The target was a macro domain-containing protein from Enterobacteriaceae.

Target sequence: MLIVTQGDITLFNVDAIVNAASTHLHRGGGVGGAIHRAAGPALLTACRTYIRQHGRIRTGDAVLTPAGHLPCRYVIHTVGPHWLFGLRARHQDKLLAKAYYQALMLARENVLQRIAFPCISTGHYFYPHERAARIAINTIIDFLAENGADMDVLCVCYNKRDFRIYQRLLAQAHKPGLVMSPPEIRRPMDM

Starting minibinder sequence: MTRELAIRYLLEYFGGVEGPEHLGDGRPLTREEAERVVAKMTEDQVRRFLAFARAAIAEYREFKR

Modelled complex:
């Protein structure tokens, strides 16, 4: 089931959250910085250990680490492409789709049932928000249709701009078995 | 100039052989390609890119230690 919601991805009680990562798994800023801050130092240690053992990961690939202090079991790090303002645009679209697909495959391989995605590549990587959202929604819908009748995928939009784009695109995508209502997922108390 | 610095960061940080990013297809950017990319950025996008690149370089240097 594909669900779109607004919120802070670090607060969701799910099996895994997806980090919009770099190829060297740097802590970074934006959503990556927030995830690392909430997880504590064990997450960065796991990332550095992975890179020392395997080298950098490629754009479009995904890796799984423990989640430290996050309220989930794992973090799935996936690397979306940089937007190059039209240069290599079709190739960049394929890489973004691959990033979503590889994260979903890794979640399936680890028998995870509830996965939360941020908006990948639309921050410091400058991907156009609507273009990226279409790729995200289409990739997830196609994956669930083929592979995952019992997997719930949350698209967690930090800001209202992306949330409105995702809501509109989900409504246009009309698929049997999609639920427009939020899932029964625990939210942190309003404070 | 801020745009020349952005071009240099784009080439150095994202386009090197074993650099931080390969753009996914293994082909580094040429200088001409980097110039075209930066020319399409707004002033706000250039400012945000430079802030990102500076922070990424600092984190890379910390990791190297």
């Amino acid at each position: 089931m594909l669900i779109v919601t607004q919120g802070d991805i670090t607060l969701f009680n799910v099996d895994a959250i997806v980090n919009a990562a770099s190829t060297h798994l740097h802590r970074g800023g934006g959503v990556g910085g927030a995830i690392h801050r909430a997880a504590g130092p064990a997450l960065l240690t796991a990332c550095r250990t992975y890179i020392r053992q395997h080298g950098r990961i490629r754009t479009g690939d995904a890796v799984l680490t423990p989640a430290g202090h996050l309220p989930c079991r794992y973090v799935i790090h996936t690397v979306g492409p940089h937007w190059l303002f039209g240069l290599r645009a079709r190739h960049q679209d394929k890489l973004l789709a691959k990033a979503y697909y590889q994260a979903l495959m890794l979640a399936r391989e680890n028998v995870l049932q509830r996965i939360a995605f941020p908006c990948i590549s639309t921050g410091h990587y400058f991907y156009p928000h609507e273009r990226a959202a279409r790729i995200a929604i289409n990739t997830i819908i196609d994956f669930l249709a083929e592979n995952g009748a019992d997997m719930d995928v949350l698209c967690v939009c930090y800001n209202k701009r992306d949330f409105r784009i995702y809501q509109r695109l989900l409504a246009q995508a009309h698929k049997p078995g999609l639920v427009m209502s939020p899932p029964e997922i625990r939210r942190p108390m309003d404070m | 100039m801020t745009r020349e610095l952005a071009i240099r960061y784009l080439l150095e940080y994202f386009g090197g052989v074993e650099g931080p990013e390969h753009l996914g297809d293994g082909r580094p950017l040429t200088r001409e390609e980097a110039e075209r990319v930066v020319a399409k950025m707004t002033e706000d996008q250039v400012r945000r890119f430079l802030a990102f690149a500076r922070a990424a370089i600092a984190e890379y240097r910390e990791f190297k230690r």

All structures and binding outcomes described here were predicted computationally, and none was measured.

## Variant 1

For this binder, Y13S/Q45F/R48Y was predicted to hinder binding severely relative to the starting design, which served as the baseline. In binder helix 3, Phe45 retained the contacts of Gln45 with target Phe85 and Phe126, but Tyr48 and the unchanged Phe49 both lost hold of Phe126. Position 13 had no stable contact before or after. The added rings may have disturbed the fit around target Phe126.

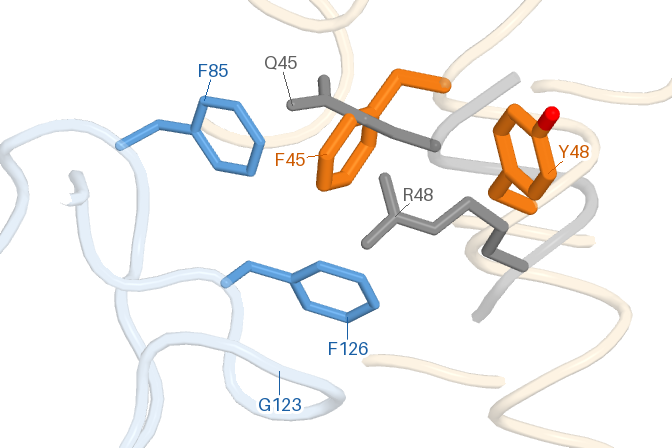
Q45F and R48Y near target Phe85, Gly123 and Phe126, with old side chains in gray, new ones in orange and target residues in blue. Dashes in these pictures mark polar contacts in a single prediction; only those that persist from model to model count as bonds in the text.

## Variant 2

The model indicated that P20K/D25N/V37A/E62I weakened the interface. In the binder loop, Lys20 lacked the backbone hydrogen bond of Pro20 to target His24, and neutral Asn25 gave up the salt bridge to target Arg88. In helix 2, the smaller Ala37 reached target Leu84 but no longer Leu87, while position 62 had little contact to lose. The baseline was retained.

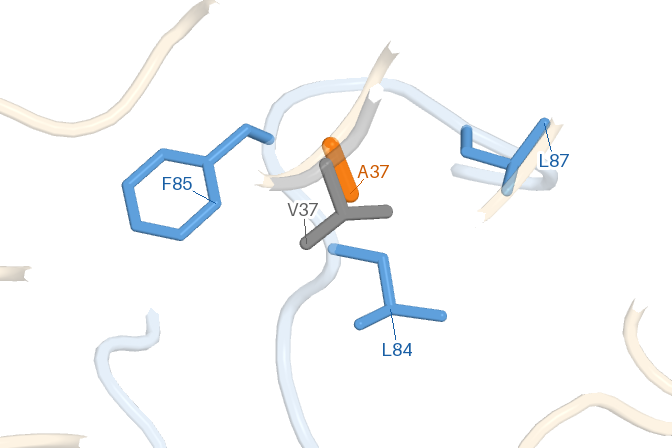
V37A beside target Leu84, Phe85 and Leu87.

## Variant 3

When E33Y/K40I/E59Y was introduced, the predicted complex was much weaker, and the variant was discarded. The binder could not be placed reliably, so the new contacts were unknown. In the baseline, binder Glu33 had paired with target Arg88, Lys40 had hydrogen-bonded to the target Phe85 backbone, and Glu59 to the backbone of target Arg27 and Gly28. Removing these charged side chains together may have left too little to orient the binder.

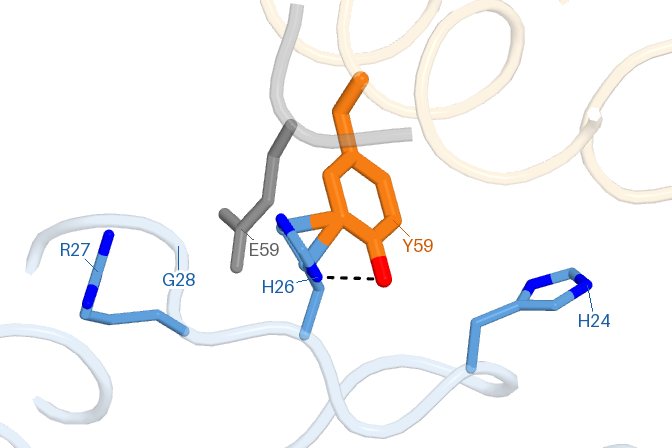
E59Y with target His24, His26, Arg27 and Gly28.

## Variant 4

L29Q/E33P/R48Y/F52M was predicted to hinder binding greatly and was also set aside. Again, no dependable pose emerged. Binder Leu29 had been peripheral, but Glu33 had engaged target Leu87 and Arg88, Arg48 had lain against target Phe126, and Phe52 against target His82, His124 and Tyr125. Proline lacks a backbone amide hydrogen and may also have distorted helix 2.

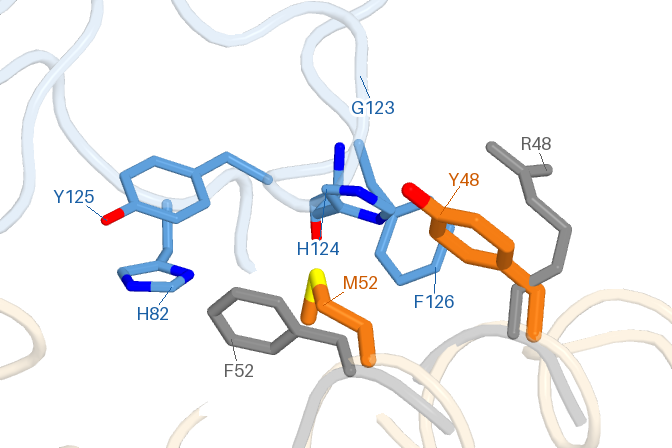
R48Y and F52M, overlaid on the baseline pose, near target His82, His124, Tyr125 and Phe126.

## Variant 5

According to the model, P20A/V37N/F49L/F63R weakened the interface considerably, so the baseline stood. Binder Asn37 gained a hydrogen bond to the target Leu84 backbone but lost Leu87, Leu49 still met target Phe126, and Ala20 lost the bond to target His24. Binder Phe63 had rested against target Arg48 and Ile51, whereas Arg63 bonded to target His26 and brought a like charge near Arg48. That repulsion, and the loss of binder Glu59's hydrogen bonds, plausibly outweighed the gains.

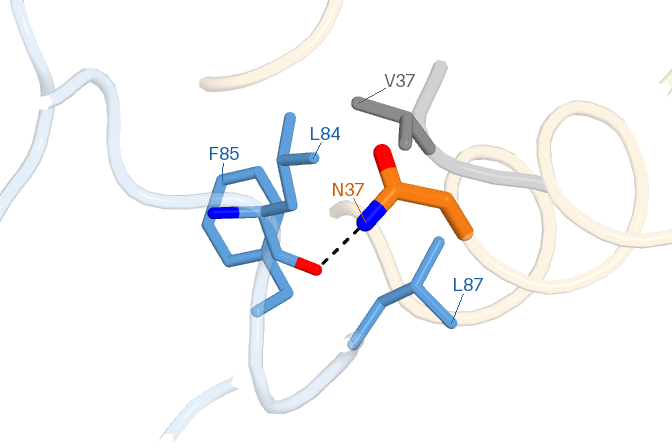
V37N beside target Leu84, Phe85 and Leu87.

## Variant 6

With K40L/F52L/Y60L/F63Y, the computed complex was weaker than the baseline and was not pursued. Binder Leu40 still touched target Phe85 but could not hydrogen-bond to its backbone, while Leu52 preserved the partners of Phe52. Near the binder's C-terminus, Leu60 exchanged target His26 for His24, and Tyr63 bonded to the target Leu25 backbone but left Ile51. The new bond may have been poor compensation for that nonpolar contact.

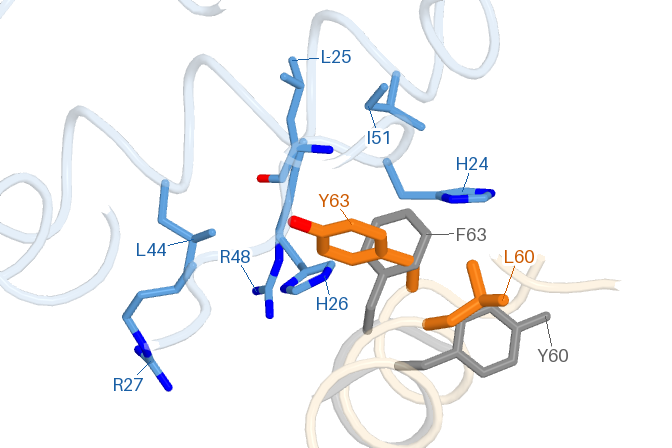
F63Y and Y60L near target His24, Leu25, His26, Arg48 and Ile51.

## Variant 7

For this binder, F14S/E33L/Q45I was expected to hinder binding, and it was rejected. Ser14, in helix 1, stayed against target His82 and added a backbone hydrogen bond. Leu33 lay along target Leu87 and Arg88 without the former salt bridge, and Ile45 kept target Phe85 and Phe126. The pose shifted, however, costing binder Asp25 its salt bridge and Lys40 its hydrogen bond, which obscured the part each substitution played.

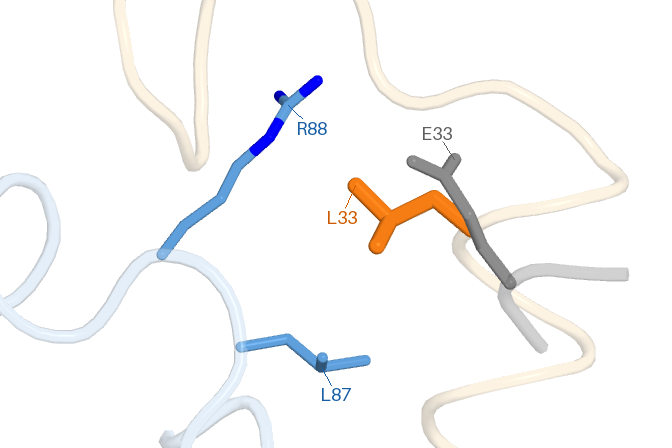
E33L beside target Leu87 and Arg88.

## Variant 8

The model suggested that E21R/D25V/P28L/R48F weakened the interface sharply, leaving the baseline in place. Binder Arg21 lost the hydrogen bond of Glu21 to the target Thr23 backbone and sat near the like-charged target Arg56. Val25 forfeited the salt bridge to target Arg88, and Leu28 remained marginal. Binder Phe48 reached target Gly123 and His124 as well as Phe126, but this broader contact apparently could not offset a poorer charge match in the loop.

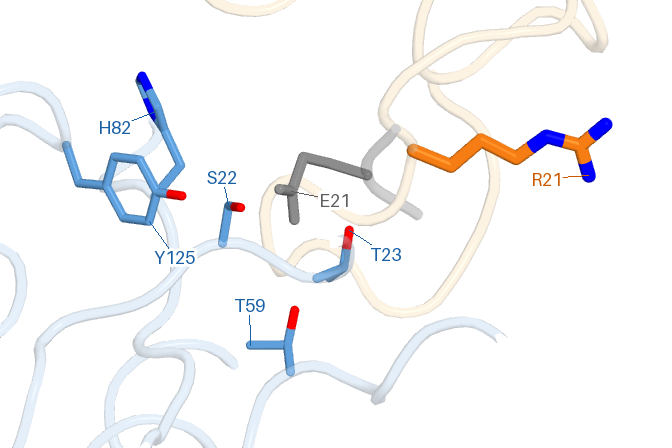
E21R near target Ser22, Thr23, Thr59, His82 and Tyr125.

## Variant 9

When D25A/E33F/V37I/Q45D was introduced, the predicted complex was tighter, and this variant became the baseline. Binder Phe33 spread across target Leu84, Leu87 and Arg88, while binder Arg36 and Lys40 also settled against Leu87. Ala25 made a backbone hydrogen bond to target His91, Ile37 made only glancing contacts, and Asp45 kept target Phe85 and Phe126.

The salt bridges to target Arg88 and the hydrogen bond from binder Lys40 were therefore dispensable in this setting. A ring covering the exposed leucines was a plausible source of the gain, although no substitution was tested alone, and Tyr33 had not sufficed in variant 3.

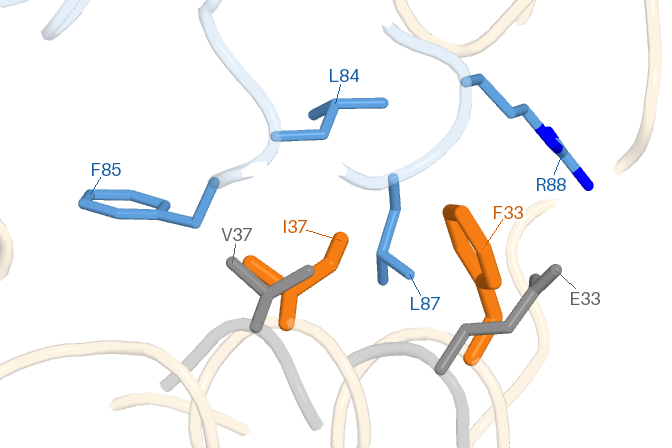
E33F and V37I with target Leu84, Phe85, Leu87 and Arg88.

## Variant 10

E18Y/G24S/F52H was predicted to help binding further and was carried into the baseline. In helix 1, binder Glu18 had hydrogen-bonded to target Thr23. Tyr18 still lay against Thr23, but bonded to target Tyr125 and, through the backbone, to target Arg56. Binder His52 kept target His124 and Tyr125 while releasing His82, and Ser24 was peripheral.

In the binder loop, Glu21 gained a hydrogen bond to the target Thr59 backbone, and His22 gained one to target His82. The benefit may thus have come from a wider polar network, which tyrosine can join while still offering a ring for packing.

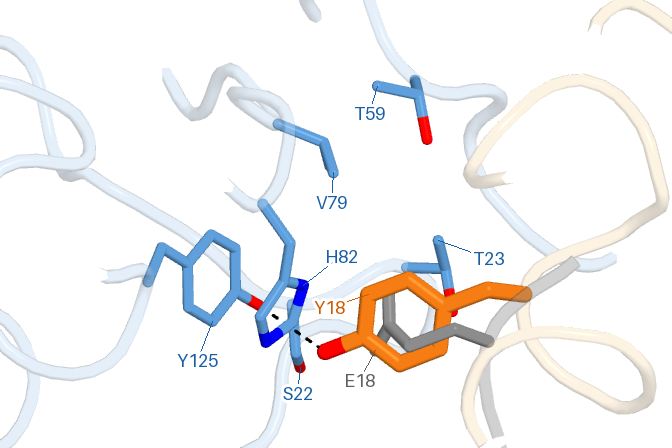
E18Y among target Ser22, Thr23, Thr59, His82 and Tyr125.

## Variant 11

In the model, T2D/H22L/L29I greatly weakened the interface, and the variant was dropped. Binder positions 2 and 29 had no persistent target contact in either design. Binder His22 had hydrogen-bonded to target Thr59 and His82 and rested against Pro81, whereas Leu22, unable to form those side-chain bonds, moved to target Leu84 and Arg88. Neighbouring Glu21 lost its salt bridge to target Arg58, suggesting that the histidine had positioned the loop.

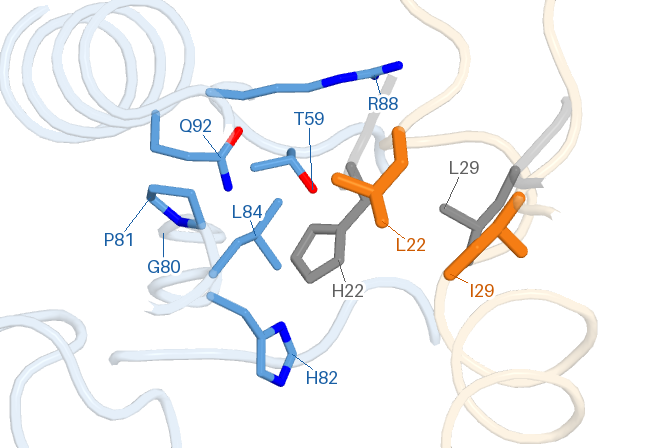
H22L and L29I with target Thr59, Pro81, His82, Leu84 and Arg88.

## Variant 12

With V17Y/H22M/L23Q/D45A, the modelled complex was far weaker, so the baseline was kept. Binder Tyr17 turned a slight contact into hydrogen bonds with target His24 and His26. However, Met22 met only target Leu84, polar Gln23 withdrew from that leucine, and the short Ala45 lost target Phe126. Binder Glu21 also lost its salt bridges to target Arg56 and Arg58, again consistent with a loop that relied on His22.

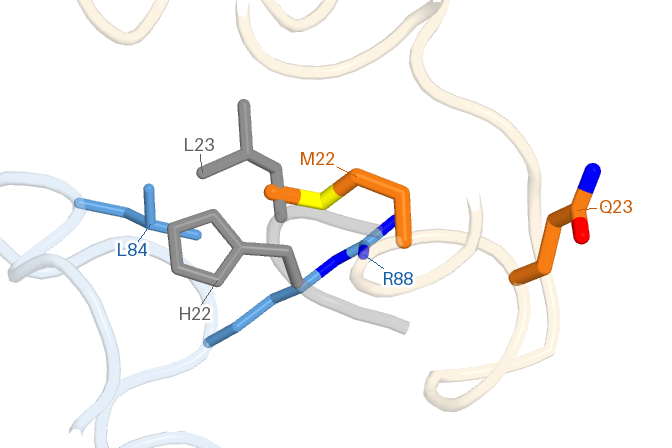
H22M and L23Q near target Leu84 and Arg88, with the baseline binder overlaid on the new pose.

## Variant 13

For this binder, D45E/F49M/Y60I/F63Y was predicted to hinder binding strongly and was not adopted. Binder Glu45 and Met49 kept their predecessors' partners, but Ile60 lost target His26. Tyr63 abandoned target Ile51 and Arg52 for His26, Leu44 and a hydrogen bond to the Leu25 backbone, retaining Arg48. As in variant 6, the added hydroxyl may have drawn the ring from its seat on the target helix.

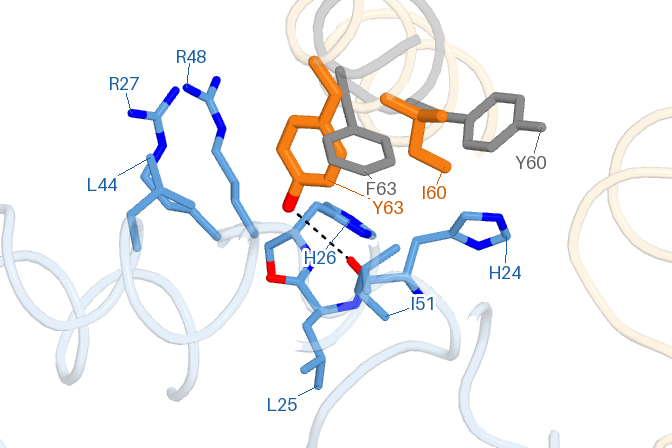
F63Y and Y60I with target His24, Leu25, His26, Leu44, Arg48 and Ile51.

## Variant 14

The model indicated that L23F/A25S/F33M/F63Y weakened the interface substantially, and the baseline remained. Binder Phe23 kept target Leu84, but Ser25 only grazed target His91. Met33 retained target Leu87 alone, from which binder Arg36 and Lys40 withdrew. Tyr63 left the target helix for His24 and His26. Reduced coverage at both positions 33 and 63 was a likely cause.

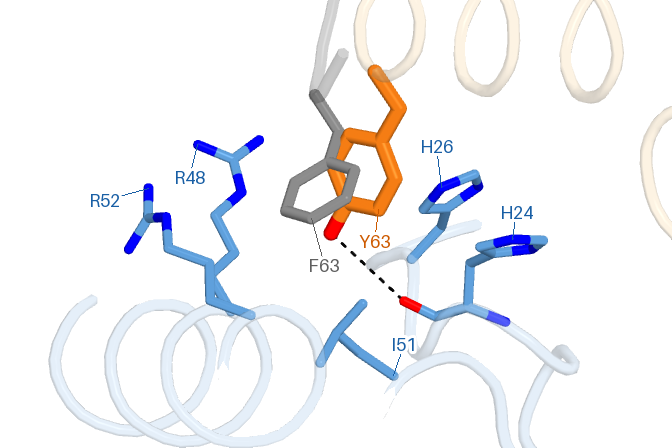
F63Y near target His24, His26, Arg48, Ile51 and Arg52.

## Variant 15

When E21D/L23F/Y60F was introduced, the computed complex was weaker, and the substitutions were not kept. The shorter binder Asp21 still paired with target Arg58 and gained a backbone bond to His91, but lost Arg56 and Thr59. Phe23 kept target Leu84 and added a backbone bond to Arg88. Phe60 retained target His24 and His26, although binder Phe63 slipped off target Ile51. Reach, as well as charge, appeared to matter at position 21.

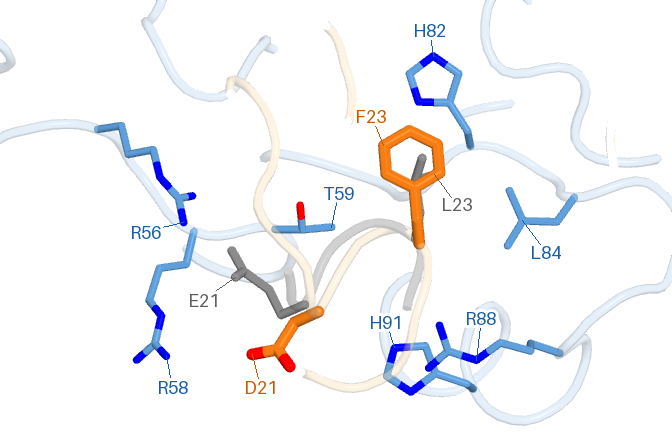
E21D and L23F with target Arg56, Arg58, Thr59, Leu84, Arg88 and His91.

## Variant 16

G15A/G16K/H22L was predicted to hinder binding severely and was discarded. Neither helix 1 glycine had made a lasting target contact, and of their replacements only Lys16 brushed target His24. Binder Leu22 lost all the interactions of His22. This again implicated the histidine, although replacing the glycines could also have strained the binder backbone.

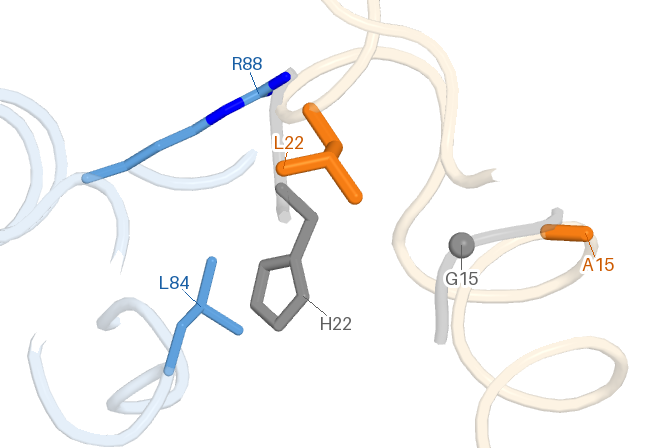
H22L and G15A with target Leu84 and Arg88, with the baseline binder overlaid on the new pose.

## The final design and the target's preferences

The best design was variant 10, which carried E18Y/G24S/D25A/E33F/V37I/Q45D/F52H. It had a confidently modelled interface and was predicted to bind far better than the starting design.

Final sequence: MTRELAIRYLLEYFGGVYGPEHLSAGRPLTREFAERIVAKMTEDDVRRFLAHARAAIAEYREFKR

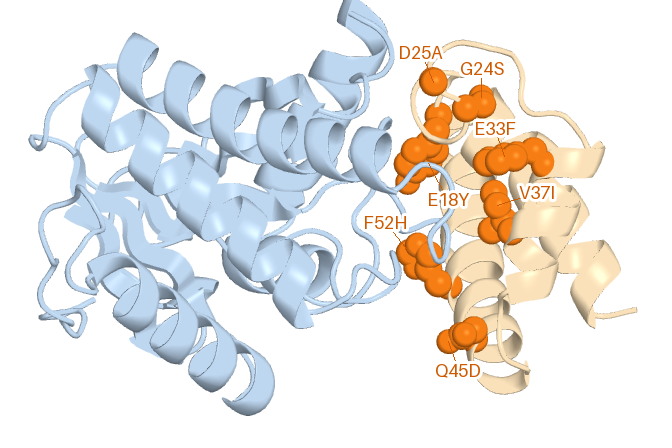
The final complex, with the target in pale blue, the binder in pale orange and side chains that differ from the start as orange spheres.

Because substitutions were always combined, preferences at single positions remained inferences. The predictions favored a polar anchor in and beside the binder loop: Tyr18 bonding to target Tyr125, a long acidic Glu21 spanning target Arg56 and Arg58, and His22 bonding to target Thr59 and His82. They also favored nonpolar cover for target Leu84, Phe85 and Leu87, supplied by binder Leu23, Phe33, Ile37, Met41 and the aliphatic stems of Arg36 and Lys40.

Along helix 3, the preferred arrangement placed binder Asp45, Arg48 and Phe49 around target Phe126, and His52 against target His124 and Tyr125. Binder Glu59 paired with target Arg27, Tyr60 covered target His24 and His26, and Phe63 sat against target Arg48, Ile51 and Arg52.

The predictions argued against positive charge at binder positions 21 and 63, nonpolar replacements for His22, aromatic rings at 48, proline at 33, aliphatic residues at 60 and tyrosine at 63. New hydrogen bonds were generally not favored when they came at the cost of the loop anchor or established nonpolar contacts.